Biochemist: The target is an AraC-type arabinose-binding/dimerisation domain-containing protein from Sphingobacterium.

Target sequence: MAIHTNQSTVYHKAIRSIYEHLQYGAEKPDIKVILETSATKEIRICMKNNQLMKTHKSPFPIVIHIVQGAIRLGIATEIYDMKSGDIIGLESNIPHDLTATEDTIIRLSISHSDTAKRVQEVVNTSE

Starting nanobody, numbered sequentially along the chain: EVQLVESGGGLVQPGGSLRLSCAASGFTDFSALAIGWVRRAPGKGEELVARIYLGDGLTSYADSVKGRFTISADISKNTAYLQMNSLRVEDTAVYYCAKYFRISSSSSDPKIYWGQGTLVTVSS

Structure prediction before any mutation:
């Protein structure tokens, strides 16, 4: 980090609530970066019942946390049900898909080297 | 006894097509959550090729087969199909049908039943 402090204030700011300004997309999941540090980005994903994210991989490890609701999670050759409070970590390059089985709020932790654009692109191409 | 029997494999030239079938028997009152096709090439690990969720019809495909393979199910015949078009040498593998169930007891994890596999060889 440079001697200038602008970057550090982004990473050290303010308490955020995952429930703040909730938005659900009518047709596709809504995603928003709610918090960043030098290590991770914390992305909120809001999914209406039956919305999905098609099979994809992350180039970095991720953590999926179901804050509220439930999903059907396909990981490689397995399928899991996850509900409010459940958390799972996936190493890099593990294929996975998600389908909401009720209205759901997800916290997705990604490496700072990963991008929210990649996550948005998965949403944009999921039907 | 629960049995999954794959059929439709064989030798085909690049660019050709095959249709794999997975017939299931011995299942009693359990509805399958999903049916999938997993392939294993010699000396390679498992790759989920395609999966269809029976409740809503949602499908999922490996990137390597998108646009070329189509999974479908005929619930009335208790059979799933994998239509494989524009086959390539790298599609050569043993293809296994996998059927996913939720156990009705206290367990929430799906149980997977596997077929014995059908060989697909793509070669000139």
């Amino acid at each position: 980090m440079a001697i200038h402090t602008n970057q550090s204030t982004v990473y050290h700011k303010a308490i955020r609530s995952i429930y703040e300004h909730l938005q659900y997309g009518a047709e596709k999941p809504d995603i928003k970066v709610i918090l960043e540090t030098s290590a991770t980005k914390e992305i909120r994903i809001c999914m209406k019942n039956n919305q999905l994210m098609k099979t994809h991989k992350s180039p970095f490890p991720i953590v999926i946390h179901i804050v509220q609701g439930a999903i059907r999670l396909g990981i490689a050759t397995e399928i899991y049900d996850m509900k409010s409070g459940d958390i799972i970590g996936l190493e890099s390059n593990i294929p996975h898909d998600l389908t909401a089985t009720e209205d759901t709020i997800i916290r997705l932790s990604i490496s700072h080297s990963d991008t929210a654009k990649r996550v948005q692109e998965v949403v944009n191409t999921s039907e | 006894e629960v049995q999954l029997v794959e059929s439709g494999g064989g030798l085909v030239q690049p660019g050709g097509s095959l249709r794999l079938s997975c017939a299931a028997s011995g299942f009693t009152d359990f509805s399958a959550l999903a049916i999938g096709w997993v392939r294993r090439a010699p000396g390679k690990g498992e790759e989920l090729v395609a999966r269809i969720y029976l409740g809503d019809g949602l499908t999922s495909y490996a990137d390597s087969v998108k646009g070329r393979f189509t999974i479908s199910a005929d619930i009335s015949k208790n059979t799933a199909y994998l239509q494989m078009n524009s086959l390539r040498v790298e599609d050569t593998a043993v293809y296994y049908c996998a059927k996913y169930f939720r156990i009705s007891s206290s367990s929430s994890d799906p149980k997977i039943y596997w077929g014995q596999g059908t060989l697909v060889t793509v070669s000139s």

Structural biologist: All the structures and effects we discuss are computed predictions, untested by experiment.

Biochemist: What happens on mutating the nanobody's arginine 51 to tyrosine, in CDR2?

Structural biologist: That is predicted to impair binding. Arg51 lies against the target's Ile79 and forms a salt bridge with its Asp97. Tyrosine cannot supply the positive charge, which may be why the variant has no reliable modelled position on the target. The starting design remains our template, the best so far and the basis for the next variant.

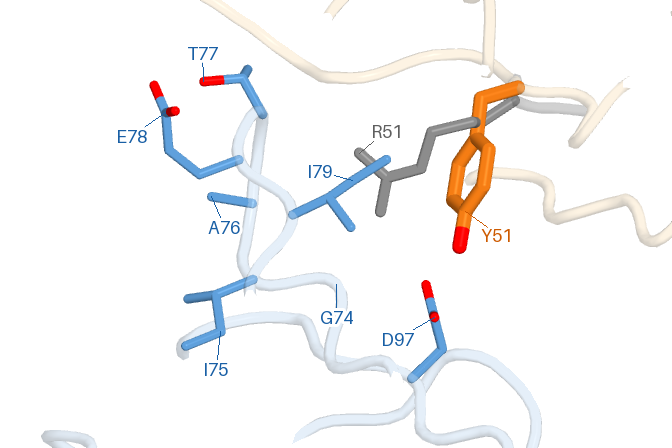
Arginine 51 (gray) to tyrosine (orange), overlaid on the template's pose, with target residues in blue, including Ile79 and Asp97. Each close-up shows one of several predicted models, with close polar atoms joined by dashes; a bond that most other predictions lack is treated as absent in the text.

Biochemist: And tyrosine 100 to glycine, in CDR3?

Structural biologist: The calculation disfavors it, so the template stands. Tyr100 rests against the target's Thr77, Glu78 and Ile79, where a loop runs into a strand, and hydrogen-bonds to the Thr77 backbone. Glycine has neither ring nor hydroxyl, a likely reason why no convincing complex emerges.

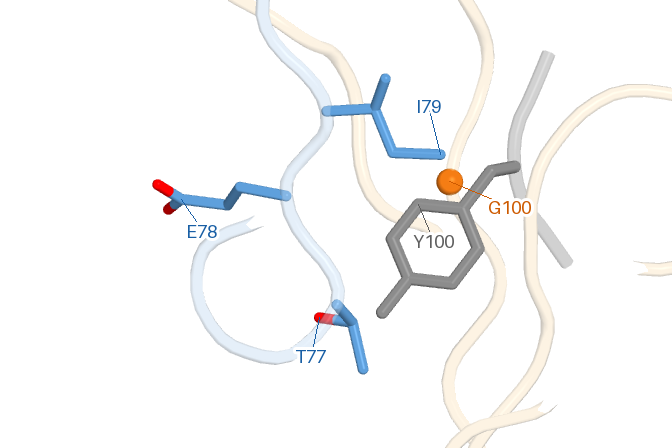
Tyrosine 100 to glycine, beside the target's Thr77, Glu78 and Ile79.

Biochemist: What about its neighbor, phenylalanine 101 to lysine?

Structural biologist: This is predicted to improve binding greatly, and the variant becomes the template. Phe101 has no consistent contact, whereas Lys101 pairs its backbone with those of the target's Thr77 and Ile79, and lies along Glu78, forming a salt bridge with it.

The whole nanobody shifts. Its Leu58 now meets the target's Asn50, and its Arg102 reaches the target's Ile79 while approaching the like-charged Arg72. Meanwhile, the binder's Leu33 and Val38 leave the target's Ile79 and Thr77, respectively, and Tyr100 loses its hydrogen bond. The gain need not come from the new charge: removing the bulky ring may simply let CDR3 settle along the target's strand.

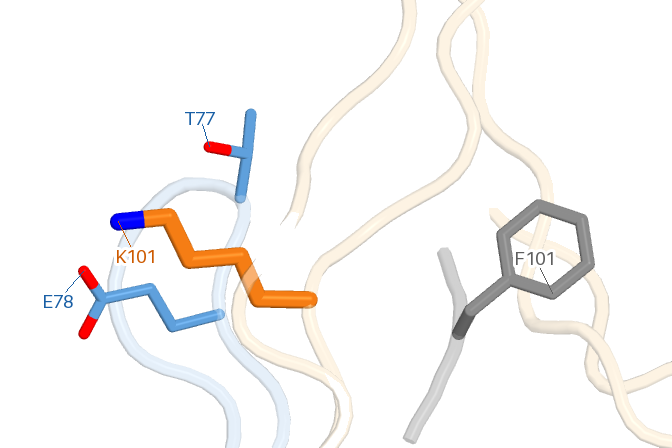
Phenylalanine 101 to lysine, with the previous binder overlaid on the new pose, near the target's Thr77 and Glu78.

Biochemist: How does arginine 102 to serine fare?

Structural biologist: It is predicted to be very harmful, and we keep arginine. Despite sitting near the target's Arg72, this CDR3 side chain covers Ile79 and forms a salt bridge with Asp81 on the target's strand. Serine only grazes Ile79, and presumably lacks both the reach and the charge this site calls for.

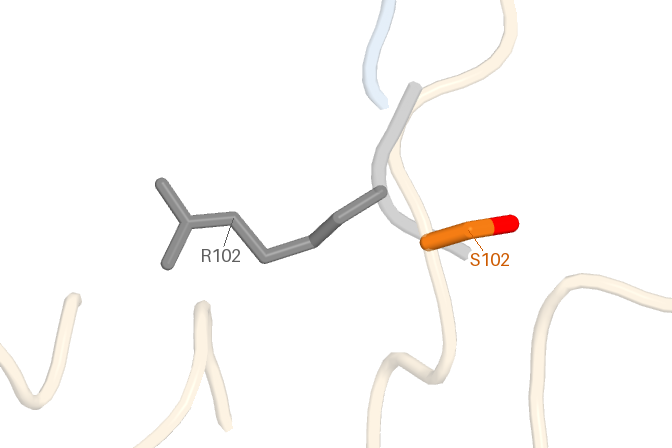
Arginine 102 to serine, with the previous binder overlaid on the new pose.

Biochemist: Back in CDR2, what does arginine 51 to tryptophan do?

Structural biologist: The calculation strongly disfavors it, so Arg51 stays. Tryptophan could in principle cover the target's Ile79 as arginine does, but it cannot form the salt bridge with Asp97, and the variant cannot be placed with confidence. Together with the tyrosine result, this suggests that an aromatic ring is a poor substitute for a flexible, positive side chain here.

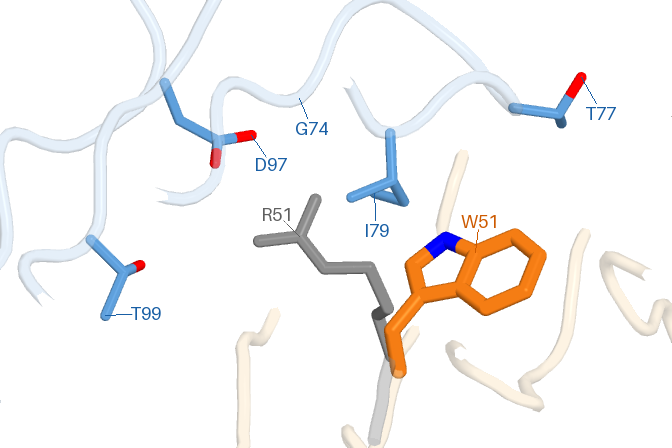
Arginine 51 to tryptophan, overlaid on the template's pose, among target residues including Ile79, Asp97 and Thr99.

Biochemist: And serine 105 to histidine, in CDR3?

Structural biologist: That is predicted to be neutral, leaving the template unchanged. Ser105 hydrogen-bonds to the target's Lys83 and Asp86, while histidine only brushes its Asp81 and Asp86. Those hydrogen bonds apparently add little, perhaps because water can satisfy the same groups.

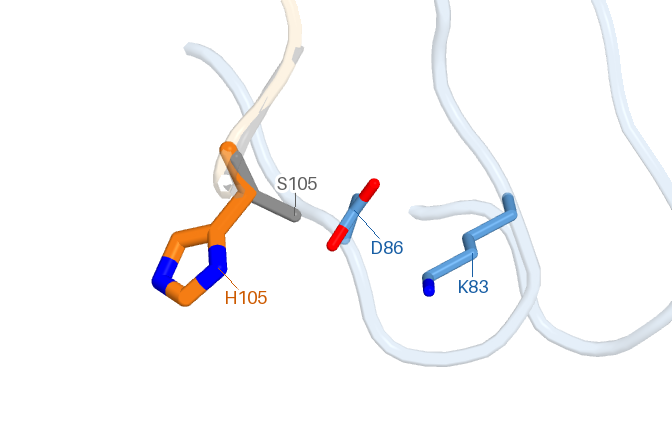
Serine 105 to histidine, beside the target's Lys83 and Asp86.

Biochemist: What comes of changing tyrosine 53 to asparagine?

Structural biologist: It is predicted to be harmless, but offers no advantage and is not carried forward. The CDR2 tyrosine leans on the target's Arg72 and Ile79, and the smaller asparagine retains only Arg72. Other binder residues also cover Ile79, which may make this contact dispensable.

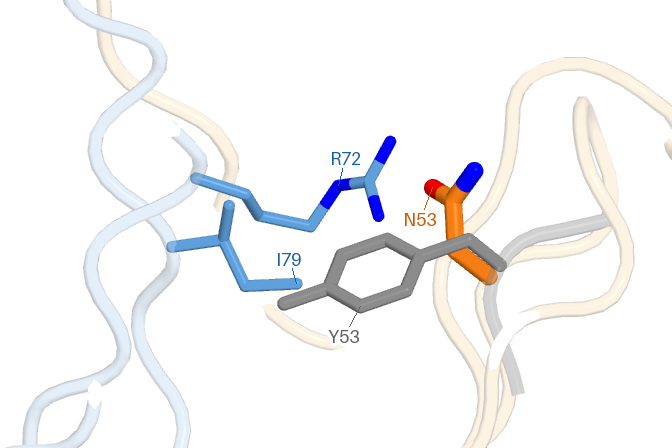
Tyrosine 53 to asparagine, with the target's Arg72 and Ile79.

Biochemist: And next door, leucine 54 to proline?

Structural biologist: This mutation is predicted to be beneficial, and it joins Lys101 in the template. Neither leucine nor proline touches the target consistently, so the contacts do not explain the result. Proline restricts the backbone and might steady CDR2 in a useful shape, but that is conjecture.

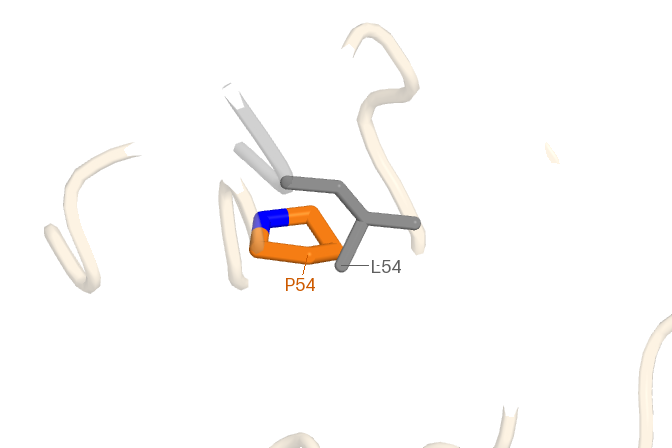
Leucine 54 to proline in the nanobody.

Biochemist: What about aspartate 56 to glutamate, in the same loop?

Structural biologist: It is predicted to destabilize the complex, so we retain Asp56. Both acids form a salt bridge with the target's Arg72, and the variant even adds a contact between the binder's Ala34 and the target's Ile79. The contacts therefore give no clear reason. Possibly the longer, more flexible side chain is costlier to hold in place.

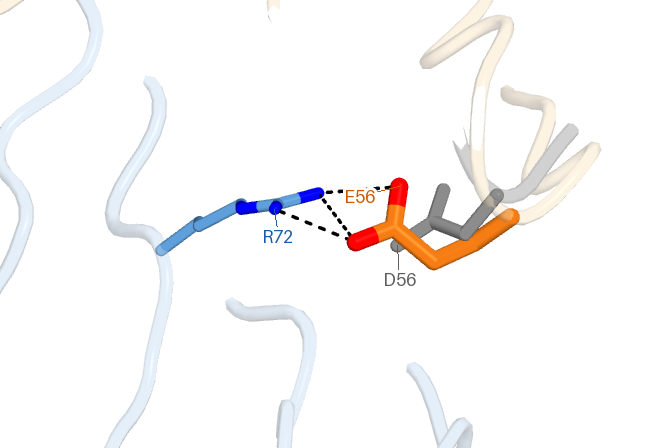
Aspartate 56 to glutamate, beside the target's Arg72.

Biochemist: Returning to CDR3, how does tyrosine 100 to asparagine compare?

Structural biologist: That is predicted to be highly deleterious, and Tyr100 stays. In this template the ring sits against the target's Thr77 and Ile79; with asparagine, the nanobody's placement becomes uncertain. Glycine is disfavored too, and tyrosine has by now lost its hydrogen bond, so its broad packing surface is probably what matters.

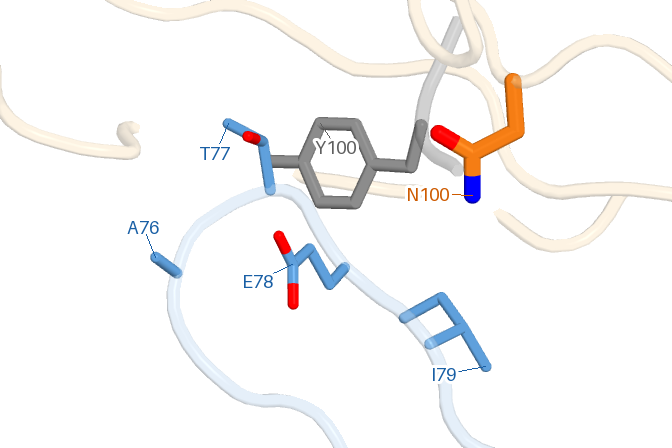
Tyrosine 100 to asparagine, overlaid on the template's pose, near the target's Ala76, Thr77, Glu78 and Ile79.

Biochemist: And isoleucine 103 to leucine?

Structural biologist: The calculation neither favors nor disfavors it, so the template keeps isoleucine. Either CDR3 residue makes backbone hydrogen bonds with the target's Ile79 and Asp81 and nestles against its Tyr80. The pairing uses main-chain atoms, and these similarly sized hydrophobic side chains seem to suit the ring equally well.

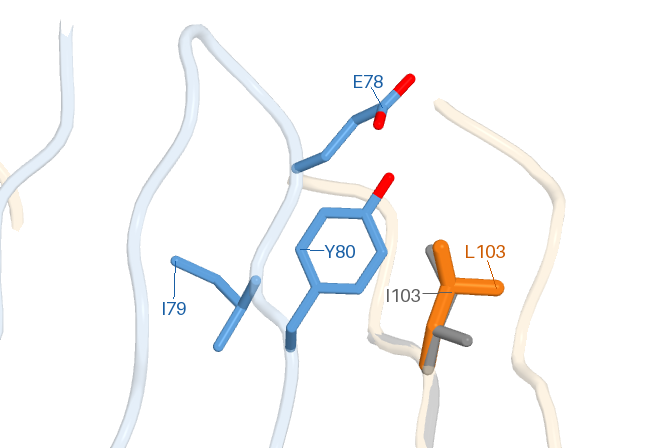
Isoleucine 103 to leucine, with the target's Glu78, Ile79 and Tyr80.

Biochemist: What is the effect of lysine 101 to glycine?

Structural biologist: It is predicted to be neutral, and Lys101 remains. Glycine gives up the packing and salt bridge with the target's Glu78, and the binder's Arg102 loses touch with the target's Ile79. Yet the backbone hydrogen bonds to Thr77 and Ile79 survive. This suggests that the large gain over phenylalanine comes mainly from backbone pairing, with little owed to lysine's side chain.

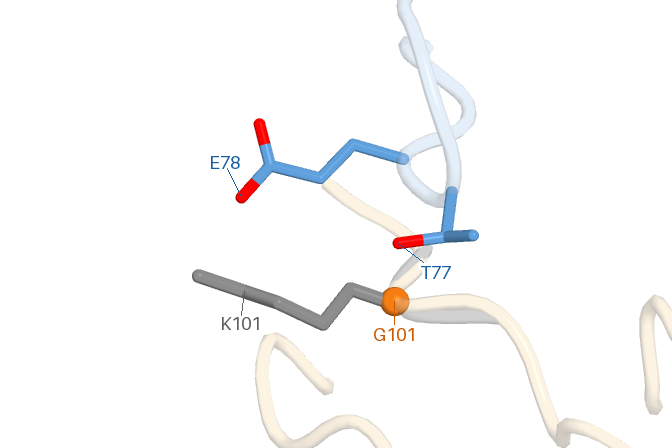
Lysine 101 to glycine, near the target's Thr77 and Glu78.

Biochemist: How about arginine 102 to lysine?

Structural biologist: Binding is predicted to be impaired, so arginine is kept. Lysine preserves the salt bridge with the target's Asp81 and avoids the close approach to its Arg72, but no longer lies against Ile79. With serine strongly disfavored as well, I infer that charge does part of the job and arginine's broad, flat end adds useful packing.

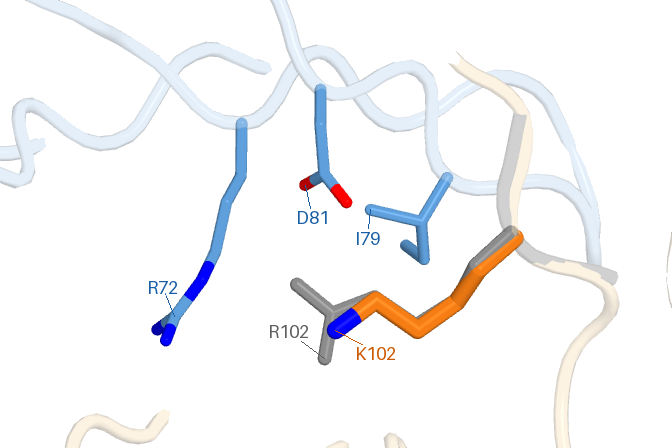
Arginine 102 to lysine, among the target's Arg72, Ile79 and Asp81.

Biochemist: Further along CDR3, what does isoleucine 112 to threonine do?

Structural biologist: It is predicted to stabilize the complex, and this variant becomes the template. Ile112 simply rests against the target's Thr77, whereas threonine hydrogen-bonds to both the backbone and the side chain of that loop residue. A small hydroxyl-bearing side chain seems a better match for this polar spot. The salt bridge from the binder's Lys101 to the target's Glu78 disappears, another sign that it is dispensable.

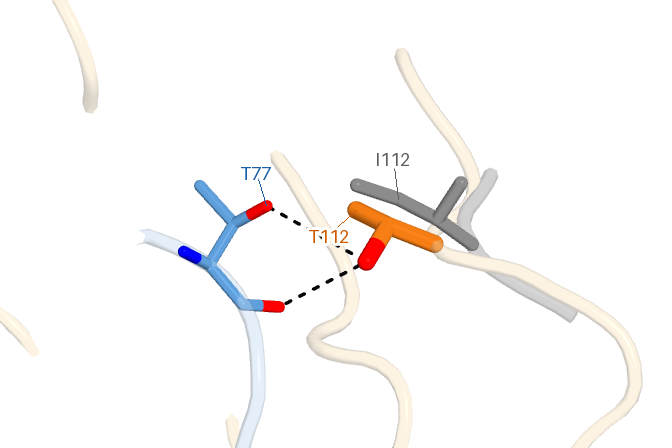
Isoleucine 112 to threonine, beside the target's Thr77.

Biochemist: And aspartate 56 to tyrosine?

Structural biologist: That is strongly disfavored by the calculation, and the template is unchanged. Tyrosine hydrogen-bonds to the target's Asn49, Asn50 and Thr101 backbone, and presses against the latter two residues. The binder's Leu58 also gains contact with the target's Thr99. However, the salt bridge to the target's Arg72 is gone, and the new contacts apparently cannot make up for replacing a short acid with a bulky neutral ring.

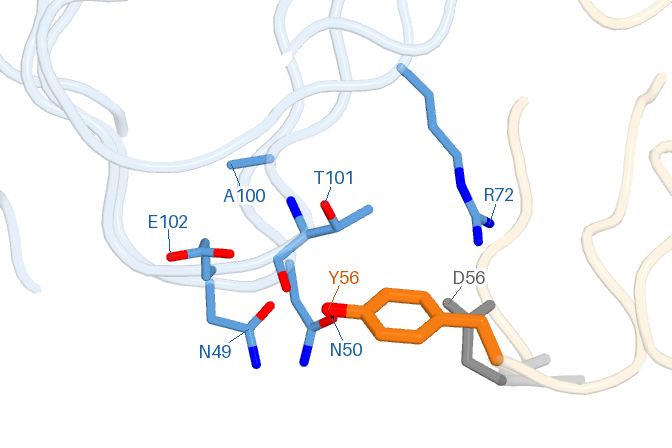
Aspartate 56 to tyrosine, with target residues including Asn49, Asn50, Arg72 and Thr101.

Biochemist: Which design comes out best overall?

Structural biologist: The one combining phenylalanine 101 to lysine, leucine 54 to proline and isoleucine 112 to threonine. The calculation strongly favors it over the start, and its interface is modelled with confidence.

Its sequence is: EVQLVESGGGLVQPGGSLRLSCAASGFTDFSALAIGWVRRAPGKGEELVARIYPGDGLTSYADSVKGRFTISADISKNTAYLQMNSLRVEDTAVYYCAKYKRISSSSSDPKTYWGQGTLVTVSS

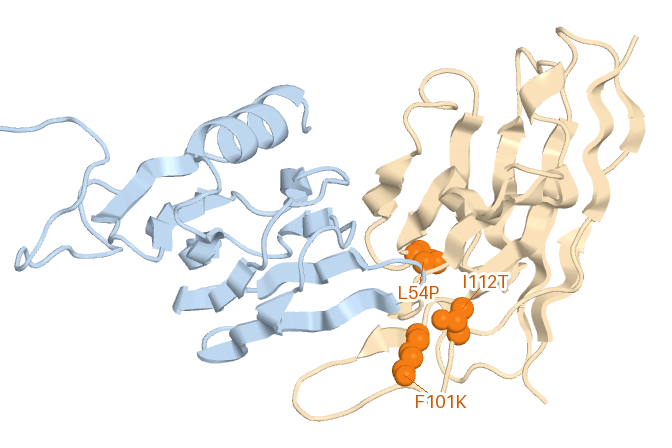
The final complex, with the target pale blue, the nanobody pale orange and the mutated side chains Pro54, Lys101 and Thr112 as orange spheres.

Biochemist: So what does this target want from a binder?

Structural biologist: The predictions favor a CDR3 that pairs its backbone, at positions 101 and 103, with the target's stretch from Thr77 to Asp81. Lysine or glycine serves at 101, and isoleucine or leucine at 103. Around that pairing, they favor a tyrosine ring at 100 over the target's Thr77 and Ile79, and threonine at 112 to hydrogen-bond with Thr77.

They also favor specific charged partners: the binder's Arg51 for the target's Asp97, Arg102 for its Asp81, and the short Asp56 for its Arg72, with both binder arginines also covering Ile79. Proline is preferred to leucine at 54 without any steady contact, while positions 53 and 105 tolerate the substitutions tried. In the final model, the framework's Leu48, Asp63 and Trp114 meet the target's Ala76, Lys54 and Thr77, respectively, though no variant tests their importance.

The predictions argue against phenylalanine at 101, aromatic rings at 51, small residues at 100, serine at 102 and tyrosine at 56. Even mutations that preserve charge, to lysine at 102 or glutamate at 56, are disfavored, so side-chain length and shape appear to matter alongside charge.